# Nanobody design against a DUF4387 domain-containing protein

The target is a DUF4387 domain-containing protein from Actinomycetota, and the binder is a nanobody (VHH). All structures and binding outcomes here are predictions from modeled complexes, not measurements.

Target sequence: METLRDLAKTLRSKNCDPFNTTFDVFFDDPHTYRRVKESGAINAADIAAMYGIQPDQVLGIYFLDGAMAFKVTIVKDIPSSDPDCKDVFGAHQHLQLSNVPIPERSCQ

Starting nanobody: QVQLQESGGGLVQAGGSLRLSCAASGSSISNYIATWYRQAPGKQREWVATMYVGGRTYYASSVEGRFTLSRDNAKNTVYLQMNSLKPEDTAVYYCNLFGRGGDYWGQGTQVTVSS

Predicted starting complex, target first:
């Protein structure tokens, strides 16, 4: 099954503050964007599970149809200022999200 | 950290049924996206079915209507019920859990469907 990495044009992460990370995912094909949006694979329960947080710690999921993009903001499990943080800028935190499997669009 | 053990494979005649089990230890299956893959000799690994954390399930077109993916949280086990089996279903079946820590794989279980 294809993953978000296989389908997206660009995946980025950045720290919004010491406690939050935002993932930005961009597509260059409207059919691929709609497949991802309509799949239901991008949701609070699955994102929380892959990051080891609670669903209410997924602070927002926003699909921006005009930009063919979506944004996800989560509470970090290790603040960027923590000495144990392996990625101070949060640039690699999207690796888990990028590996999420995306089903093909199902017909009614 | 997470260890998986598949079981329930075997030899079955065409039209028969098998239930594969994927028993997990080290973490609760309720926190993972569960996927079955299969691989026949000399072929690429093929996606079979996926269950998301909330319970939504998806099937490859070759198995839809014949296979059912389910889980039992109390037994920490994922199941693949395979009905109306065909010789083309002959393969080693692999369980995968995806979540925190990445992908975890079992060793595989052989399914052989005779005509």
């Amino acid at each position: 099954m294809e993953t978000l990495r296989d389908l997206a044009k660009t995946l980025r992460s950045k720290n919004c503050d010491p406690f939050n990370t935002t993932f930005d995912v961009f597509f260059d094909d409207p059919h691929t964007y709609r497949r991802v949006k309509e799949s239901g694979a991008i949701n609070a329960a699955d994102i929380a599970a892959m990051y080891g947080i609670q669903p209410d710690q997924v602070l927002g999921i926003y699909f921006l149809d005009g930009a063919m993009a979506f944004k996800v903001t989560i509470v970090k499990d290790i603040p960027s200022s923590d000495p144990d943080c392996k990625d101070v800028f949060g640039a690699h935190q999207h690796l888990q999200l990028s590996n999420v499997p995306i089903p093909e669009r199902s017909c009614q | 950290q997470v260890q998986l053990q598949e079981s329930g494979g075997g030899l079955v005649q065409a039209g028969g049924s098998l239930r594969l089990s994927c028993a997990a230890s080290g973490s609760s299956i309720s926190n993972y996206i569960a996927t079955w893959y299969r691989q026949a000799p000399g072929k690429q690994r093929e996606w079979v079915a996926t269950m998301y954390v909330g319970g939504r399930t998806y099937y490859a077109s070759s198995v839809e209507g014949r296979f059912t993916l389910s889980r039992d949280n109390a037994k920490n086990t994922v199941y693949l019920q395979m009905n109306s089996l065909k010789p083309e279903d002959t393969a080693v079946y692999y369980c995968n859990l995806f979540g925190r820590g990445g992908d975890y794989w079992g060793q595989g279980t052989q399914v052989t469907v005779s005509s």

The site spans helical target residues, including S39, D46, M50 and Q96, and loop residues such as G40 and V100 to P103. The starting nanobody meets it mainly through CDR2 and CDR3 and serves as the first lead. Numbering is sequential along each chain and follows no antibody scheme.

Design 1. Predicted binding after I33L and F98H is far worse than that of the current lead, and no reliable pose emerges. In the lead, I33 in CDR1 rests against target D46 and P101, and F98 in CDR3 against target M50 and N99 to P101. A polar histidine may suit that largely nonpolar patch poorly, but neither mutation is tested alone.

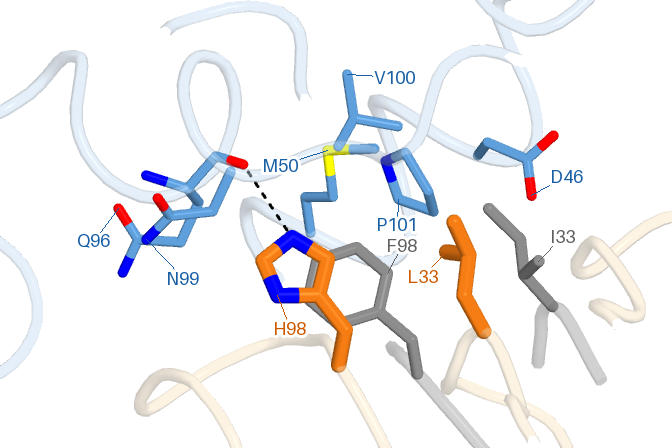
I33L and F98H near target D46, M50 and P101, with old side chains gray, new ones orange and target residues blue. Here and below, any dashes link polar atoms that lie close in one sampled model; the text goes by what most predictions agree on, which may be fewer bonds.

Design 2. With R56Q and Y58H in CDR2, predicted binding improves greatly, making this the current lead. R56 hydrogen-bonds to the target's G40 backbone and forms a salt bridge with its D46, whereas Q56 bonds to the E38 and S39 backbone. H58 keeps the tyrosine's bond to target S39 and contact with P103, and also packs against S39. Binder G54 gains a backbone bond to D46. This polar network may outweigh the lost salt bridge, though the mutations share the credit.

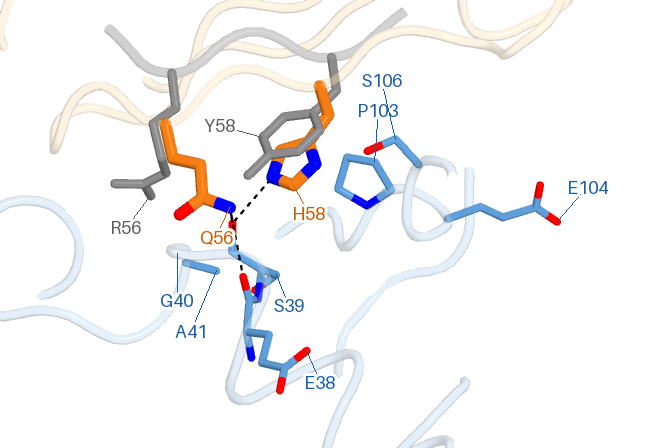
R56Q and Y58H beside target E38, S39, G40 and P103.

Design 3. The Y52F, F98I variant is predicted to be a far worse binder than the current lead and has no dependable pose. Y52 in CDR2 lies against target G40, A41, D46 and P103 and hydrogen-bonds to the P101 backbone. Phenylalanine lacks the hydroxyl for that bond, while isoleucine removes the ring at 98. Either loss could be responsible.

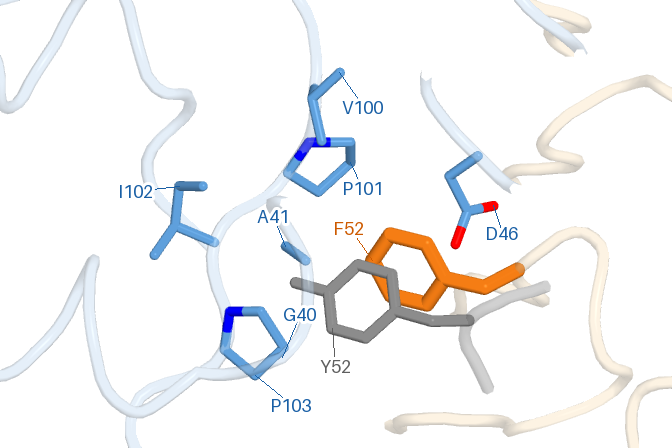
Y52F among target G40, A41, D46 and P101.

Design 4. Predicted binding after G99D and G102A in CDR3 is far worse than the current lead's, with no settled pose. G99 makes a backbone hydrogen bond to target Q96, which G102 only grazes. Added side chains may crowd the loop or restrict its shape.

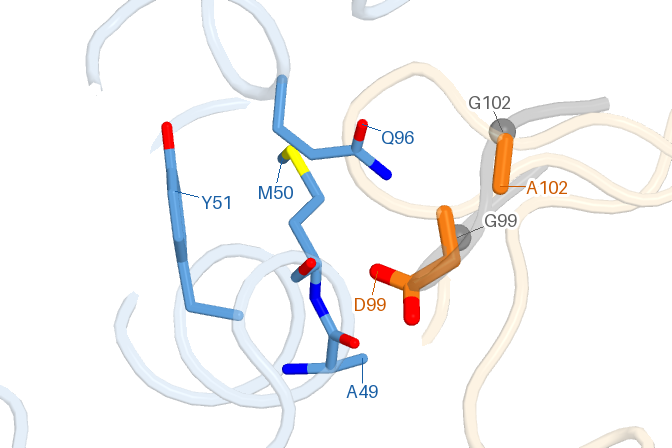
G99D and G102A laid onto the earlier design's pose, near target M50 and Q96.

Design 5. With R100A in CDR3, predicted binding improves, and this becomes the current lead. The arginine's starting salt bridge to target D77 is already absent in the previous lead, leaving it packed against G52. A100 instead forms a backbone-to-backbone hydrogen bond with target A49, perhaps because a small side chain lets the loop settle closer.

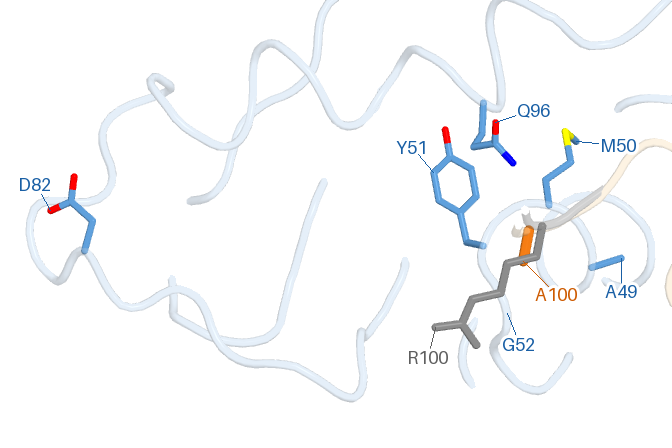
R100A near target A49, M50 and G52.

Design 6. The F98V variant is predicted to bind far worse than the current lead and finds no reliable pose. F98 covers target M50, Q96 and N99 to P101. Valine is also hydrophobic but probably too short to span this patch.

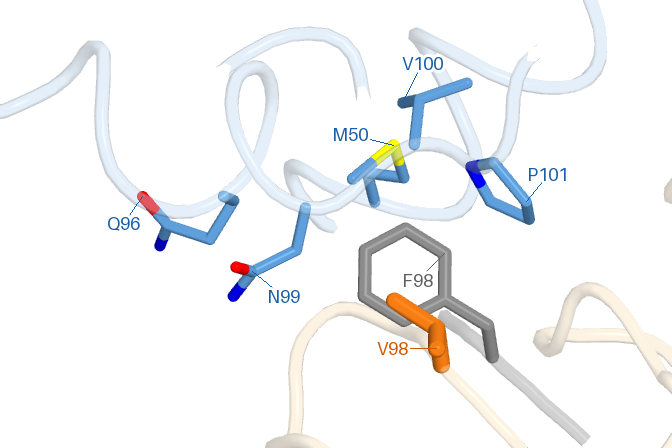
F98V facing target M50, Q96, V100 and P101.

Design 7. Predicted binding after Y52R is far worse than that of the current lead, and the pose is uncertain. Target D46 offers a nearby negative charge, but a flexible arginine apparently cannot replace the ring's packing along target S39 to A41 and the hydroxyl's bond to P101.

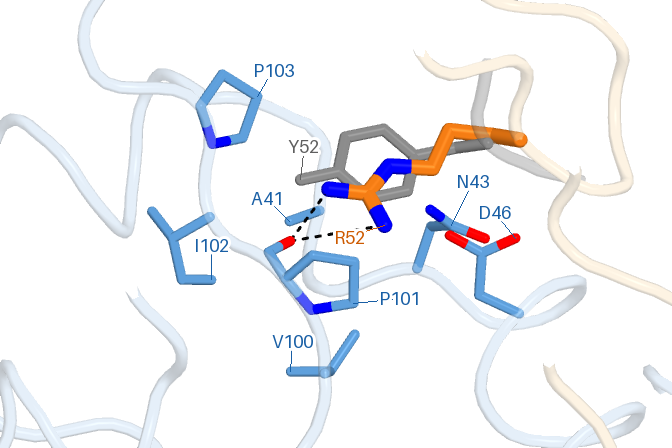
Y52R near target A41, D46 and P101.

Design 8. With F98W and A100R, predicted binding weakens sharply and no clear pose remains. Tryptophan may be too large for the patch around target M50, and arginine replaces the alanine that bonds to target A49. Earlier leads dock with R100, which casts suspicion on W98 without isolating it.

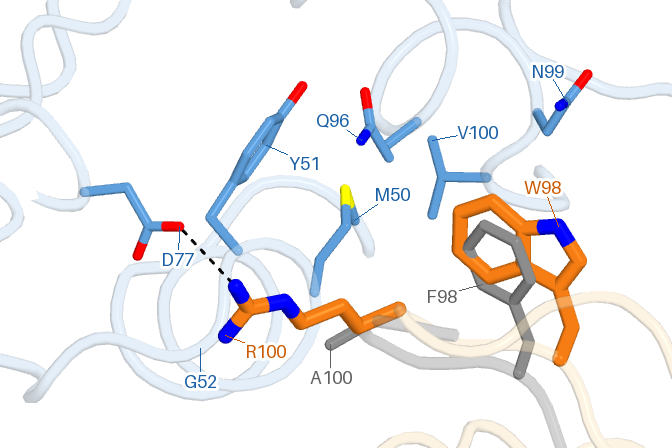
F98W and A100R near target M50, G52, D77 and V100.

Design 9. The T50S variant is a far worse predicted binder than the current lead, with no trustworthy pose. T50 in CDR2 packs against target P103. Serine keeps the hydroxyl but lacks the methyl, so that small nonpolar contact may matter considerably.

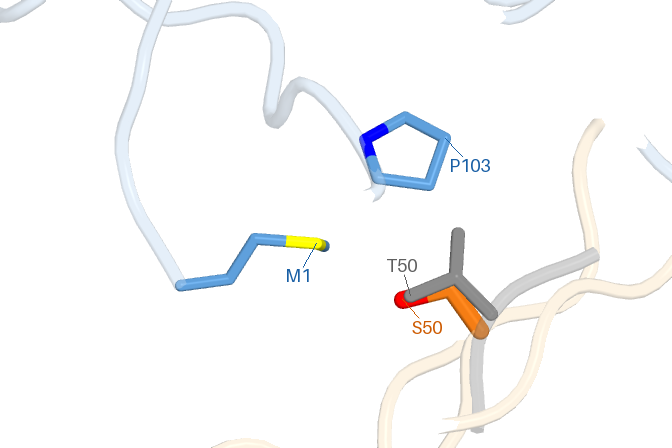
T50S with target M1 and P103.

Design 10. Predicted binding after A100V is worse than that of the current lead. The backbone bond to target A49 disappears, and valine only brushes A49 to G52 and Q96. Its branched side chain may hold the loop away.

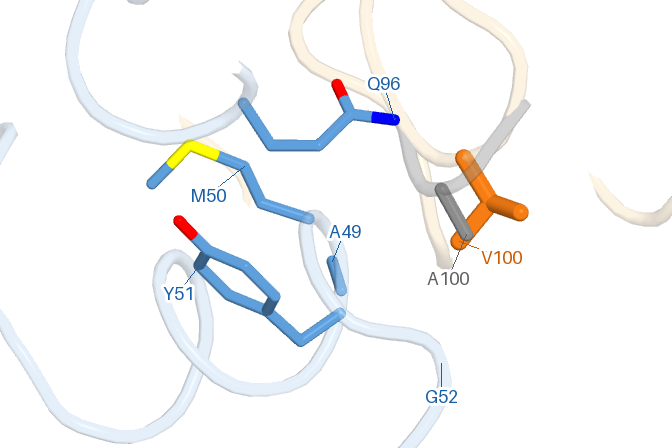
A100V beside target A49 to G52 and Q96.

Design 11. With S28I in CDR1, predicted binding weakens greatly. Neither residue touches the target consistently. Elsewhere, framework Y37 loses contact with target M1, and binder Q56 with target G40. The effect is presumably indirect, and the contacts do not explain its size.

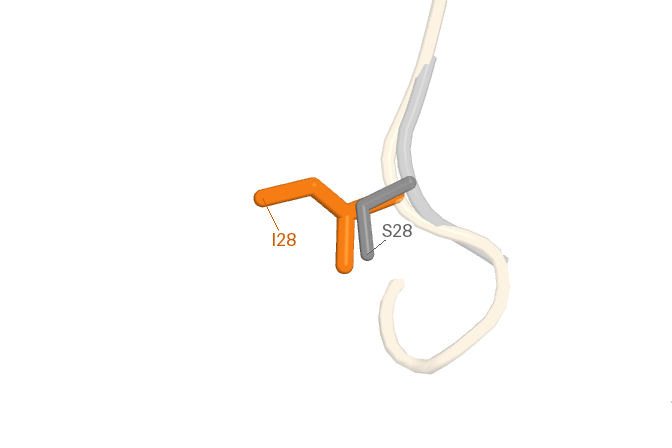
S28I, with no target residue close enough to draw.

Design 12. The G54A variant is predicted to be a better binder than the current lead and takes its place. Both residues at this CDR2 position make the same backbone hydrogen bond to target D46, so contacts do not account for the gain. Alanine may steady the loop in its bound shape.

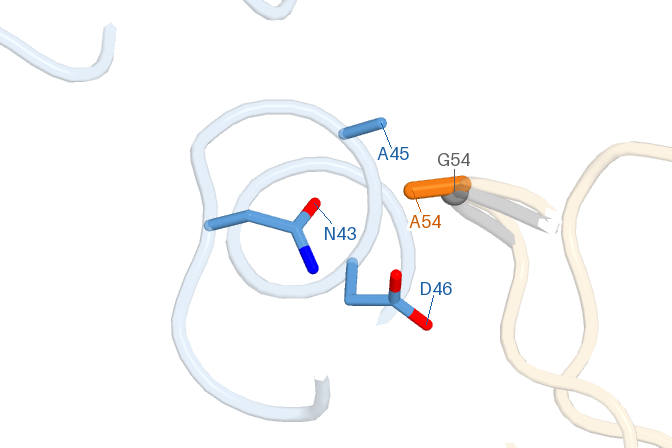
G54A near target N43, A45 and D46.

Design 13. Predicted binding after Y52P is far worse than the current lead's, without a dependable pose. Proline offers neither the ring that lies along target S39 to A41 nor the hydroxyl that reaches P101, and it may distort CDR2.

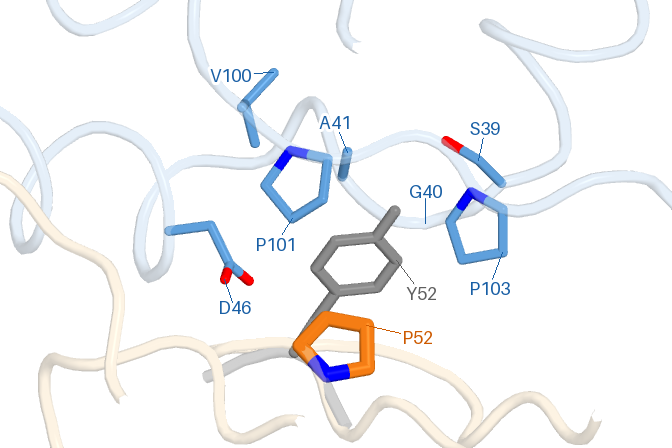
Y52P laid onto the earlier design's pose, near target G40, A41, D46 and P101.

Design 14. With A100M, predicted binding weakens. Methionine keeps the backbone bond to target A49 and adds packing against A49 and G52. However, binder F98 loses target M50, and G99 loses its bond to target Q96. The extra bulk seems to displace its CDR3 neighbors.

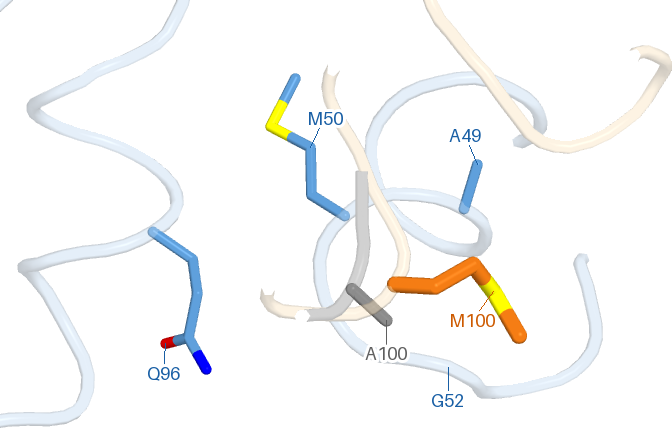
A100M near target A49, M50, G52 and Q96.

Design 15. The Q56M variant is expected to bind far worse than the current lead. Methionine still touches target G40 but has no amide to bond with the E38 and S39 backbone. Binder Y52 shifts from S39 and G40 toward P103, and A100 loses its bond to target A49. This suggests that the glutamine helps position the wider interface.

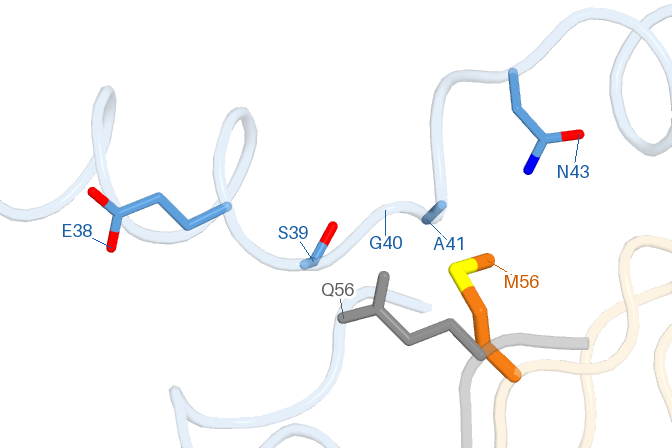
Q56M beside target E38, S39 and G40.

Design 16. Predicted binding after G102S is worse than that of the current lead. Glycine lightly touches target Q96, while serine makes no lasting contact. The binder's F98 contact with M50 and G99 bond to Q96 are both lost, so glycine may permit the CDR3 shape they depend on.

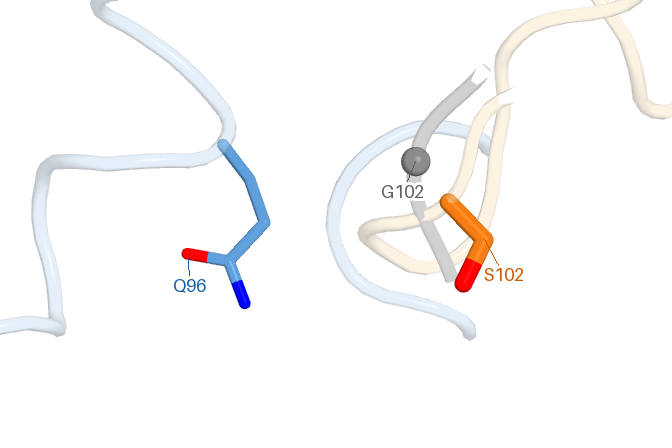
G102S near target Q96.

Design 17. With Y52W, predicted binding weakens sharply and the pose becomes unreliable. Tryptophan is aromatic and can donate a hydrogen bond, but its size and geometry probably prevent it from fitting between target A41, D46 and P101 as tyrosine does.

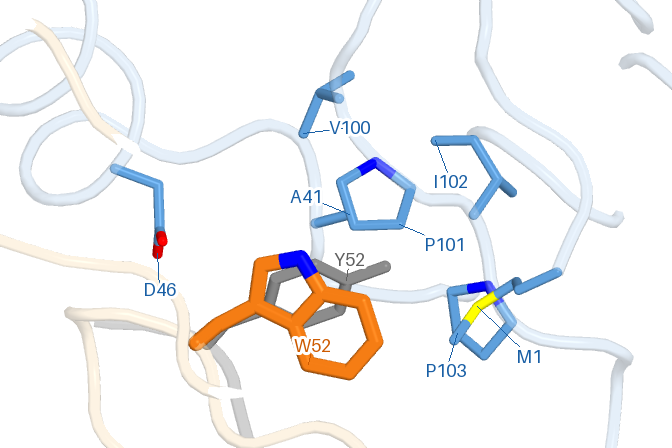
Y52W among target A41, D46, P101 and P103.

Design 18. The N31I, Y52V variant is predicted to bind far worse than the current lead, with no settled pose. N31 in CDR1 only skims target A49, whereas valine removes Y52's broad packing and its bond to target P101. The other results at 52 implicate Y52V, but N31I is not tested separately.

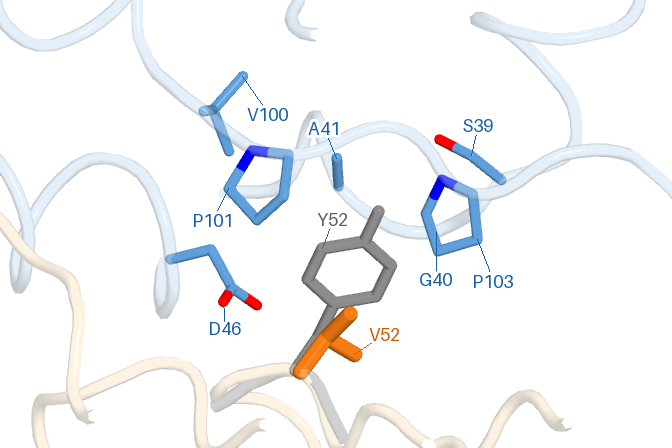
Y52V laid onto the earlier design's pose, near target S39, A41, D46 and P101.

Design 19. Predicted binding after G99F is far worse than that of the current lead. The backbone bond to target Q96 is lost, and the new ring finds no stable contact. Binder A100 moves against target M50 and Q96, while F98 loses M50 and CDR2 loses some packing at S39 and G40. A bulky residue here appears to rearrange CDR3.

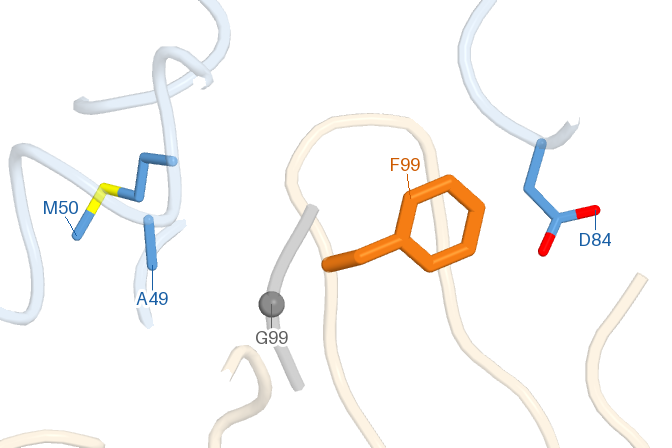
G99F near target A49, M50 and D84.

## Final design

The best design is design 12, which carries R56Q, Y58H, R100A and G54A. It is predicted to bind far better than the starting nanobody, and its modeled interface is confident.

Final sequence: QVQLQESGGGLVQAGGSLRLSCAASGSSISNYIATWYRQAPGKQREWVATMYVAGQTHYASSVEGRFTLSRDNAKNTVYLQMNSLKPEDTAVYYCNLFGAGGDYWGQGTQVTVSS

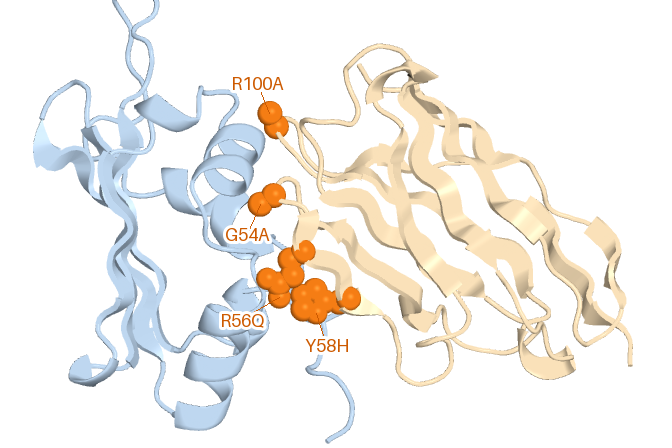
The final complex, with the target pale blue, the binder pale orange and side chains that differ from the start as orange spheres.

## What this target wants

The predictions favor aromatic anchors of a particular size: binder Y52, packed along target S39 to A41 and bonded to the P101 backbone, and binder F98, spread over target M50, Q96 and N99 to P101. Every variant that replaces either one loses a reliable pose.

Many of the favored polar contacts involve backbone atoms. In CDR2, Q56 and H58 supply neutral hydrogen-bonding side chains for the target's E38 and S39 backbone, while the main chain of V53 and A54 engages target D46. T50 and framework W47 pack against target P103.

Around F98, the predictions favor small residues: glycine at 99 and 102 and alanine at 100, which preserve the backbone bonds to target Q96 and A49. They disfavor added bulk in this loop, a nonpolar replacement for Q56, trimming T50 to serine, and isoleucine at 28, even though that position makes no lasting contact with the target.